Engineer: The target is a phosphopantetheine-binding protein, or one domain of it, from Thermodesulfobacteriota: MTRFEKVQGLIQKAGKGKVAVEKIVPAADLRSDLGLDSLAMMELLVLTEEAFGLTISKEDAVATKTVGEMIAYIDSHVTA

The starting antibody Fv is: VH: EVQLVESGGGLVRPGRSLRLSCTVSGFTLSDYAMSWVRQAPGKGLEWISFIDIEEFGATKEYAASVKGRFTISRDDSKNIAYLQMNSLKTEDTAVYYCTRGGRVGDSPWHFGYFDVWGQGTTVTVSS VL: DIQMTQSPSSLSASVGDRVTITCRTSQDINKSLAWYQQKPGKAPKLLIFDASKLQTGVPSRFSGSGSGTVFTLTISSLQPEDFAAYYCQQDRRLPWTFGQGTRLEIK

A model of the two together, with the target as the first chain:
Amino acid sequence: MTRFEKVQGLIQKAGKGKVAVEKIVPAADLRSDLGLDSLAMMELLVLTEEAFGLTISKEDAVATKTVGEMIAYIDSHVTA
Amino acid sequence: EVQLVESGGGLVRPGRSLRLSCTVSGFTLSDYAMSWVRQAPGKGLEWISFIDIEEFGATKEYAASVKGRFTISRDDSKNIAYLQMNSLKTEDTAVYYCTRGGRVGDSPWHFGYFDVWGQGTTVTVSS
Amino acid sequence: DIQMTQSPSSLSASVGDRVTITCRTSQDINKSLAWYQQKPGKAPKLLIFDASKLQTGVPSRFSGSGSGTVFTLTISSLQPEDFAAYYCQQDRRLPWTFGQGTRLEIK
Repeated sequence: MTRFEKVQGLIQKAGKGKVAVEKIVPAADLRSDLGLDSLAMMELLVLTEEAFGLTISKEDAVATKTVGEMIAYIDSHVTA
Repeated sequence: EVQLVESGGGLVRPGRSLRLSCTVSGFTLSDYAMSWVRQAPGKGLEWISFIDIEEFGATKEYAASVKGRFTISRDDSKNIAYLQMNSLKTEDTAVYYCTRGGRVGDSPWHFGYFDVWGQGTTVTVSS
Repeated sequence: DIQMTQSPSSLSASVGDRVTITCRTSQDINKSLAWYQQKPGKAPKLLIFDASKLQTGVPSRFSGSGSGTVFTLTISSLQPEDFAAYYCQQDRRLPWTFGQGTRLEIK
């Protein structure tokens, strides 16, 4: 499973099935394009930390606005 | 200058309804998610409900203890948040606080701590 | 749900003492922990957020530390106005939960 496919799954889970999978593209903004609300964004952060064994600071989370930025952040912090 | 004032508490019999109001001043309500937290006599604190900003669809969440009976809402034009409490039980007896989380635009990832609290309004549910 | 257990449940201390209150969580919450002070008949007041960050207007004698499942609130030199109940609260996952409280009495 690609990094992108894992991230799509996390976004779908955080959005409780309300995010159309075809909208989950690298350029999509997590809030304005995918419509994730405050609680969904908090859940996505937790799911990402668990899935990748990461500890993500609030500062880094706030700076990560798109699906592509999320993938880049994960790629730069995971050793495989 | 930031202030939350709860009202609408009182003594009611089990099975009845009550609506609490939270009037805010000193900040722009439309920028903030809001919660209700209650404290039973001599007991600790229980988070019971959350409402997001209108921009994000005013999404609502509830603790299991009140889900299906309580409804949170907001009227940003009046600077008021509400808690409609239906089918009240004796275990709902508590002081009810409205609370403010972080400004949603500033900290949408990790807010859920409550930087401003109202003085509370008391709800007593008794036969 | 994430259970929050505070220790001790109550303690008595003298003005000038260093006081430490511990909060243990049933799951790893990273640093998603807040501390509140509640004086009798009053609403809670936020002291600490994100485990260790001091809320604006809170005296510097208050500090927080910890990560994961064990957290502490420390009052470095107890003052008479610090007589209160203290609560920890996690905001990692819904439902957001509080510890049972710690009652601090001044001798």

Where do they meet?

Analyst: The heavy loops cover target R31, D37, S38, L39, M41 and V62, while the light loops face target E43, V46, E49, E50, K58 and E59. Numbering is sequential along each chain. Every structure and outcome here is computed, not measured in an assay.

Engineer: The first round pairs heavy F56E and V104L. In the CDR-H2 loop, F56 rests against target R31 and D37; V104, in CDR-H3, grazes target R31 and S38. What happens?

Analyst: The modelled interaction gets stronger, making this the parent. E56 forms a salt bridge with target R31 and takes over hydrogen bonding to S38 from heavy D52. L104 reaches target E59 and V62. Either substitution could be responsible.

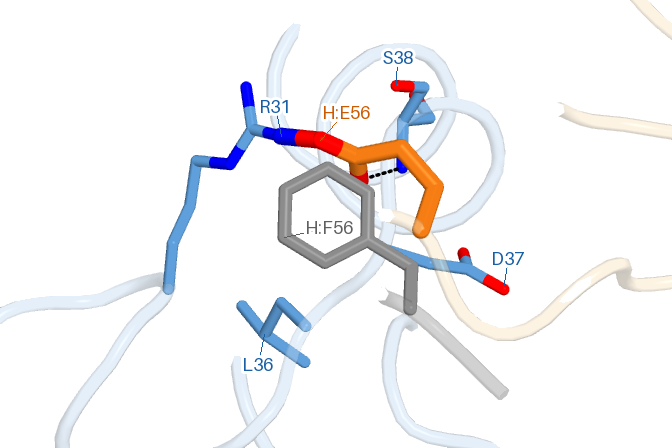
Heavy F56E beside target R31, L36, D37 and S38, with the old side chain gray, the new orange and the target blue. In every panel, a dashed line is a polar contact in that particular model; the discussion ignores those that don't recur across predictions.

Engineer: What about heavy W109R in CDR-H3, where tryptophan lies against target M41 and V62?

Analyst: It is predicted to improve binding and is carried forward. Arginine keeps the M41 contact and hydrogen-bonds to the target A61 backbone, while heavy D52 regains its bonds to S38. A long, greasy stem with a polar tip probably suits this spot.

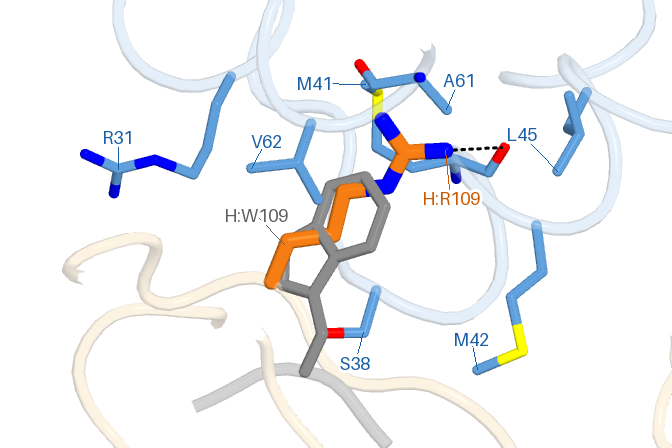
Heavy W109R near target M41, A61 and V62.

Engineer: Next come heavy F111Q and light R92N. F111 touches target K58 and V62; R92, in CDR-L3, touches target V46 and pairs with E49 and E50.

Analyst: The modelled interface deteriorates sharply, so the parent stays. Q111 loses V62, and N92 loses the salt bridges and only skims V46. Lost packing, lost charge pairing or both could explain it.

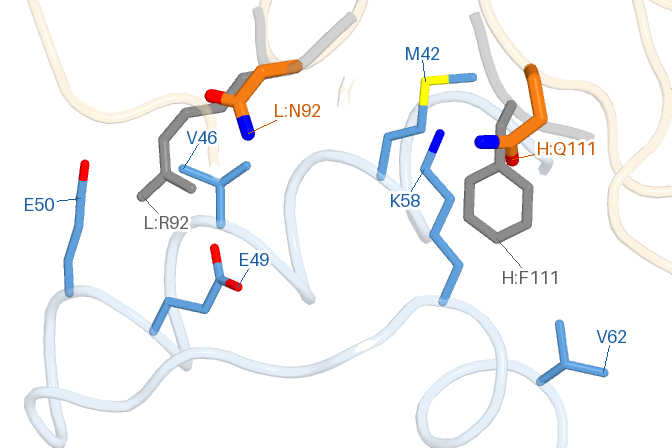
Heavy F111Q and light R92N among target V46, E49, E50, K58 and V62.

Engineer: And light R93A? That arginine forms salt bridges with target E43 and E50.

Analyst: Predicted binding is essentially unchanged, and the substitution is not kept. Alanine makes no lasting target contact, so those bridges seem to add little, perhaps because water competes for the charges.

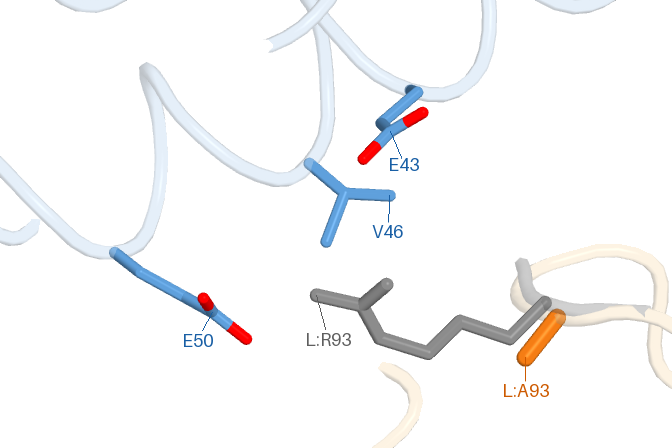
Light R93A opposite target E43, V46 and E50.

Engineer: Heavy E56F restores the original residue. The glutamate currently touches target D37 and pairs with R31.

Analyst: This is expected to be a stronger binder, and it becomes the parent. The ring covers target R31, D37 and M41, which may be worth more than a salt bridge that puts an acid beside D37. That suggests V104L drove the first round's gain, though position 109 has changed since.

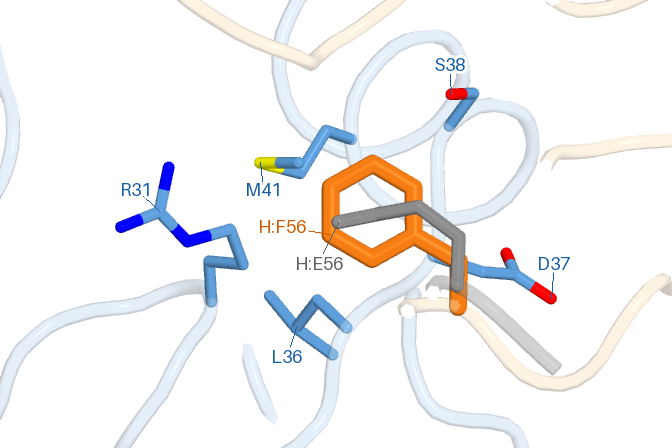
Heavy E56F near target R31, D37 and M41.

Engineer: How does heavy F111H fare, replacing the ring against target K58 and V62?

Analyst: Predicted binding is greatly reduced, and F111 stays. Histidine, like glutamine, keeps K58 but loses V62. This substitution comes alone, so the position probably needs a large nonpolar side chain.

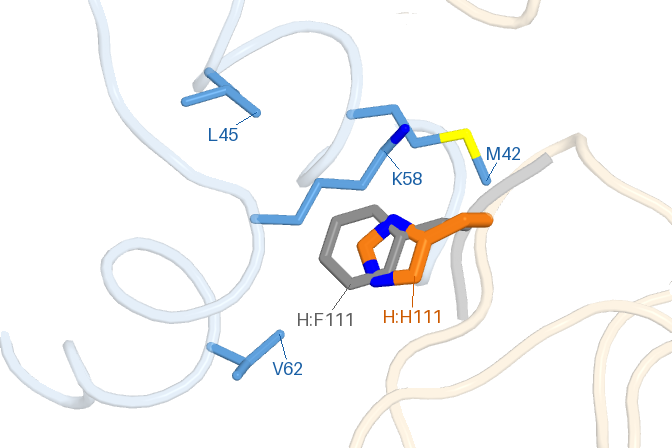
Heavy F111H near target K58 and V62.

Engineer: What of light N30A in CDR-L1? The asparagine hydrogen-bonds to target E49, T55 and the L54 backbone.

Analyst: The modelled interaction is about as strong as the parent's, which stands. Alanine only brushes E49 and T55, so those bonds may do little more than replace bonds to water.

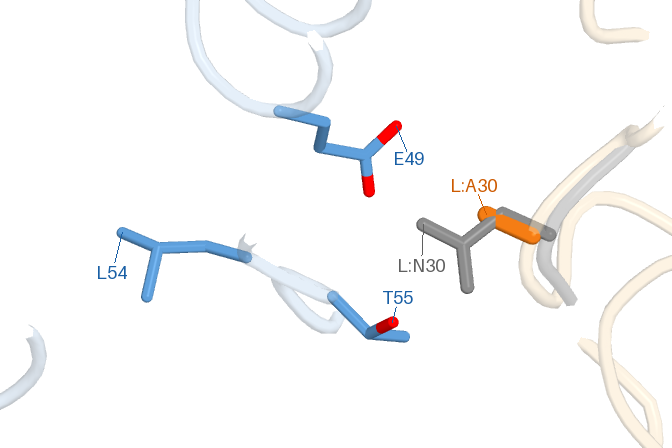
Light N30A beside target E49, L54 and T55.

Engineer: And light N30S, replacing that same hydrogen-bonding asparagine?

Analyst: Predicted binding holds level, and N30 remains. Serine bonds to target E49, with no evident benefit, which fits a position tolerant of small residues.

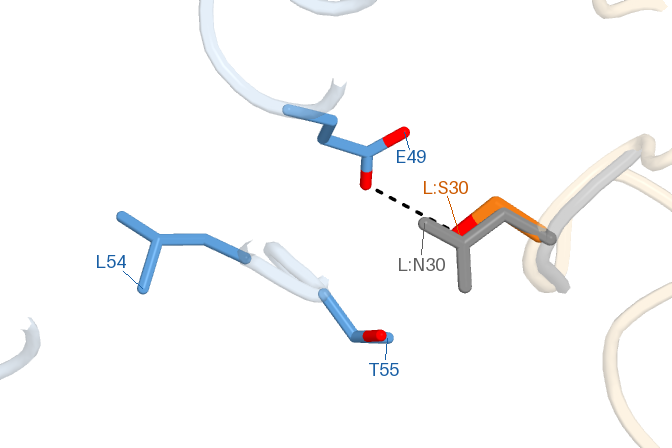
Light N30S beside target E49, L54 and T55.

Engineer: Heavy H110V changes a CDR-H3 residue whose backbone hydrogen-bonds to target S38.

Analyst: The modelled interface is no better or worse, so the parent stays. Valine loses that bond and sits loosely near target S38 and M42. The histidine apparently contributes little.

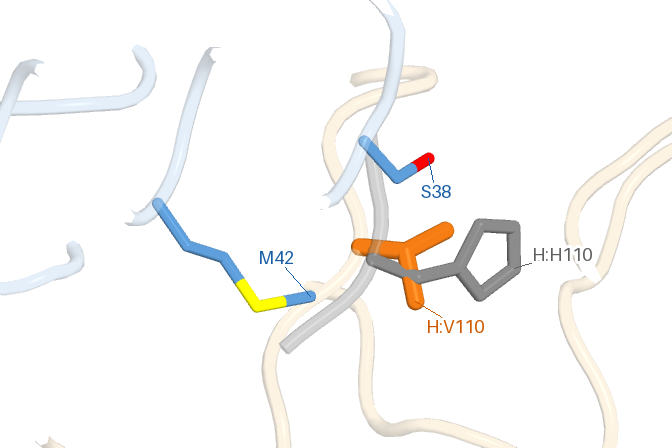
Heavy H110V near target S38 and M42.

Engineer: Heavy F50W enlarges a CDR-H2 ring that leans on target L39. What follows?

Analyst: No real change in binding is predicted, and F50 is retained. Tryptophan also reaches target S38 and M42, but heavy D52 fits less closely against S38, possibly cancelling the gain.

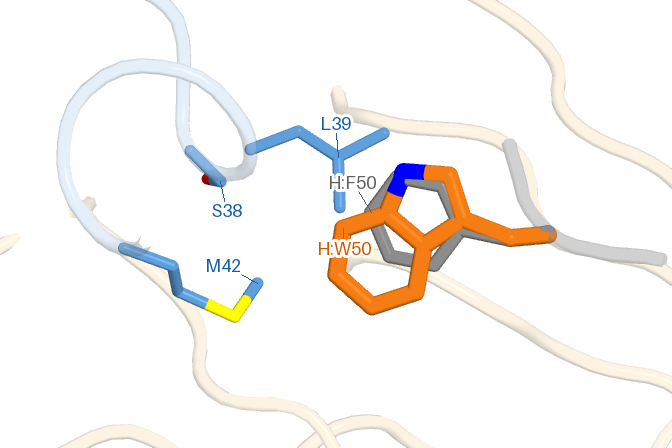
Heavy F50W against target S38, L39 and M42.

Engineer: What about heavy L104I, where leucine lies across target K58, E59 and V62?

Analyst: It is expected to bind much like the parent and is not adopted. Isoleucine touches the same residues, so similar size and hydrophobicity probably suffice.

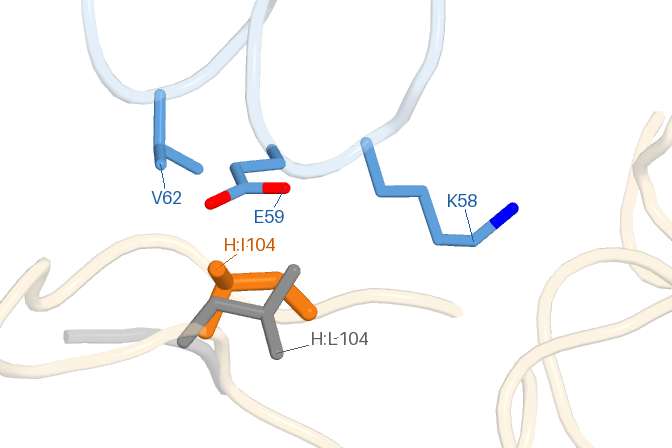
Heavy L104I near target K58, E59 and V62.

Engineer: Now heavy L104Y comes with light N30V, replacing that leucine and the asparagine bonded to target E49, L54 and T55.

Analyst: The pair is predicted to impair binding severely and is dropped. Y104 retains only target V62, and V30 only T55. Since position 30 tolerates alanine and serine, the bulky tyrosine is the likelier cause, but branched valine could also fit poorly.

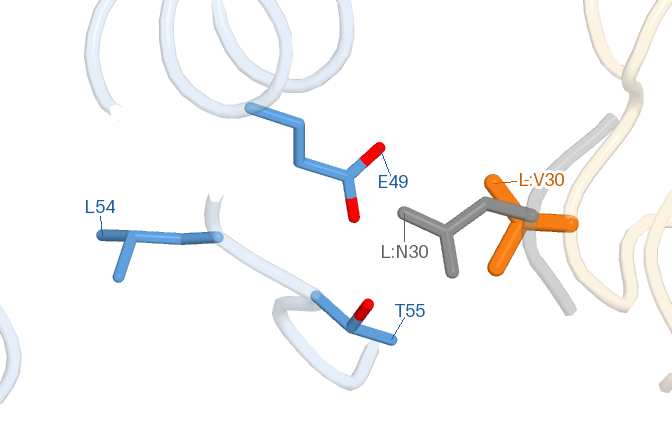
Light N30V beside target E49, L54 and T55.

Engineer: And heavy Y113Q? This CDR-H3 tyrosine rests against target K58.

Analyst: The modelled interaction gets much weaker, so Y113 stays. Glutamine has no stable hold on the target, the antibody shifts position, and heavy L104 also loses K58. The ring probably braces the lysine's stem and helps seat the loop.

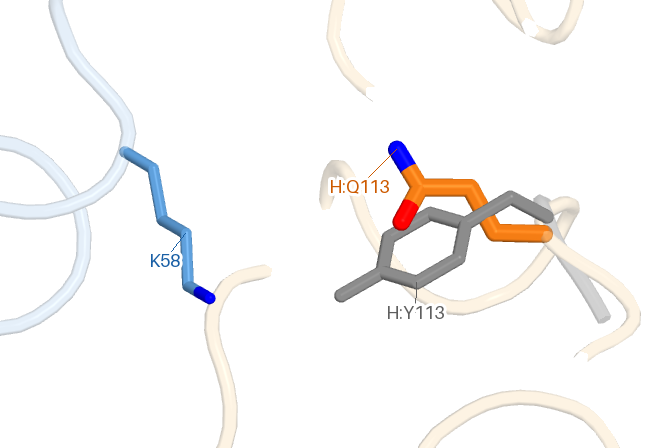
Heavy Y113Q near target K58.

Engineer: Heavy D52E and light R92K both preserve charge. D52, in CDR-H2, hydrogen-bonds to target S38 near the like-charged D37; R92 touches target V46 and pairs with E49 and E50.

Analyst: This is expected to be a weaker binder, and the parent stands. E52 keeps its S38 bonds but presses against D37, while K92 keeps V46 without the salt bridges. Repulsion or lost pairing could be responsible; the round cannot separate them.

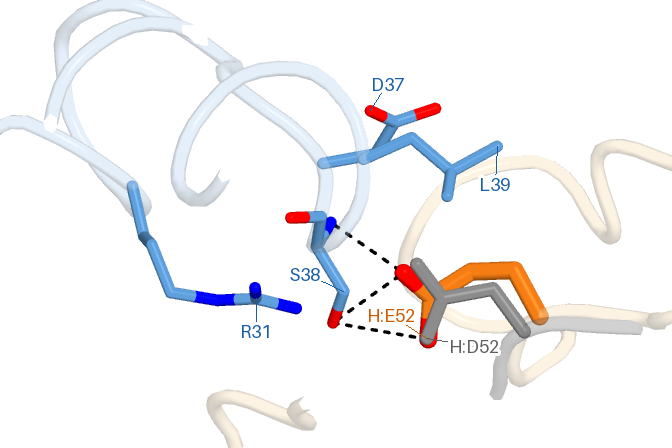
Heavy D52E near target R31, D37, S38 and L39.

Engineer: What does light R93F do in place of the arginine paired with target E43 and E50?

Analyst: Predicted binding barely moves, and R93 stays. Phenylalanine settles against target V46, while light R92 loses its E50 bridge. As with alanine, the charge at 93 appears dispensable.

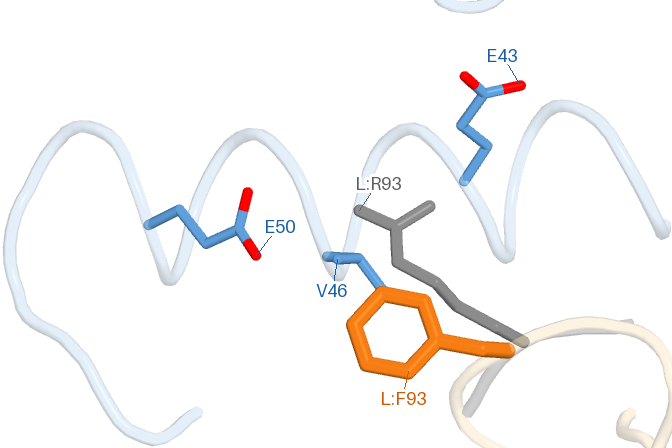
Light R93F opposite target E43, V46 and E50.

Engineer: Which design is best overall?

Analyst: The parent from round five, with heavy V104L and W109R as its only net substitutions. Its predicted binding is greatly improved over the start, and its interface is modelled with confidence: VH: EVQLVESGGGLVRPGRSLRLSCTVSGFTLSDYAMSWVRQAPGKGLEWISFIDIEEFGATKEYAASVKGRFTISRDDSKNIAYLQMNSLKTEDTAVYYCTRGGRLGDSPRHFGYFDVWGQGTTVTVSS VL: DIQMTQSPSSLSASVGDRVTITCRTSQDINKSLAWYQQKPGKAPKLLIFDASKLQTGVPSRFSGSGSGTVFTLTISSLQPEDFAAYYCQQDRRLPWTFGQGTRLEIK

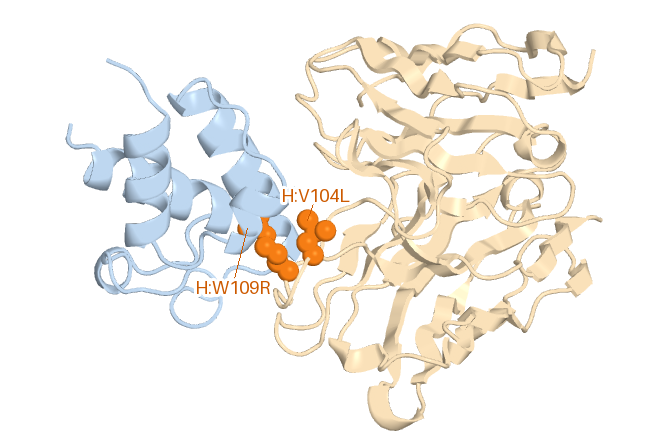
The whole final complex, target pale blue and binder pale orange, with side chains differing from the start as orange spheres.

Engineer: What does this target want from a binder?

Analyst: The predictions favor close packing around target K58 and V62: phenylalanine at heavy 111, tyrosine at heavy 113, and leucine or isoleucine at heavy 104. They favor arginine at heavy 109, reaching the target backbone, and phenylalanine over glutamate at heavy 56, covering target R31, D37 and M41.

Heavy D52 and light R92 are safest kept, and tyrosine at heavy 104 is suspect, though that evidence comes from paired substitutions. Heavy 50 and 110 and light 93 tolerate the changes tried, and light 30 accepts small residues, all without gain. Above all, the predictions argue against replacing the rings at heavy 111 and 113 with smaller polar side chains.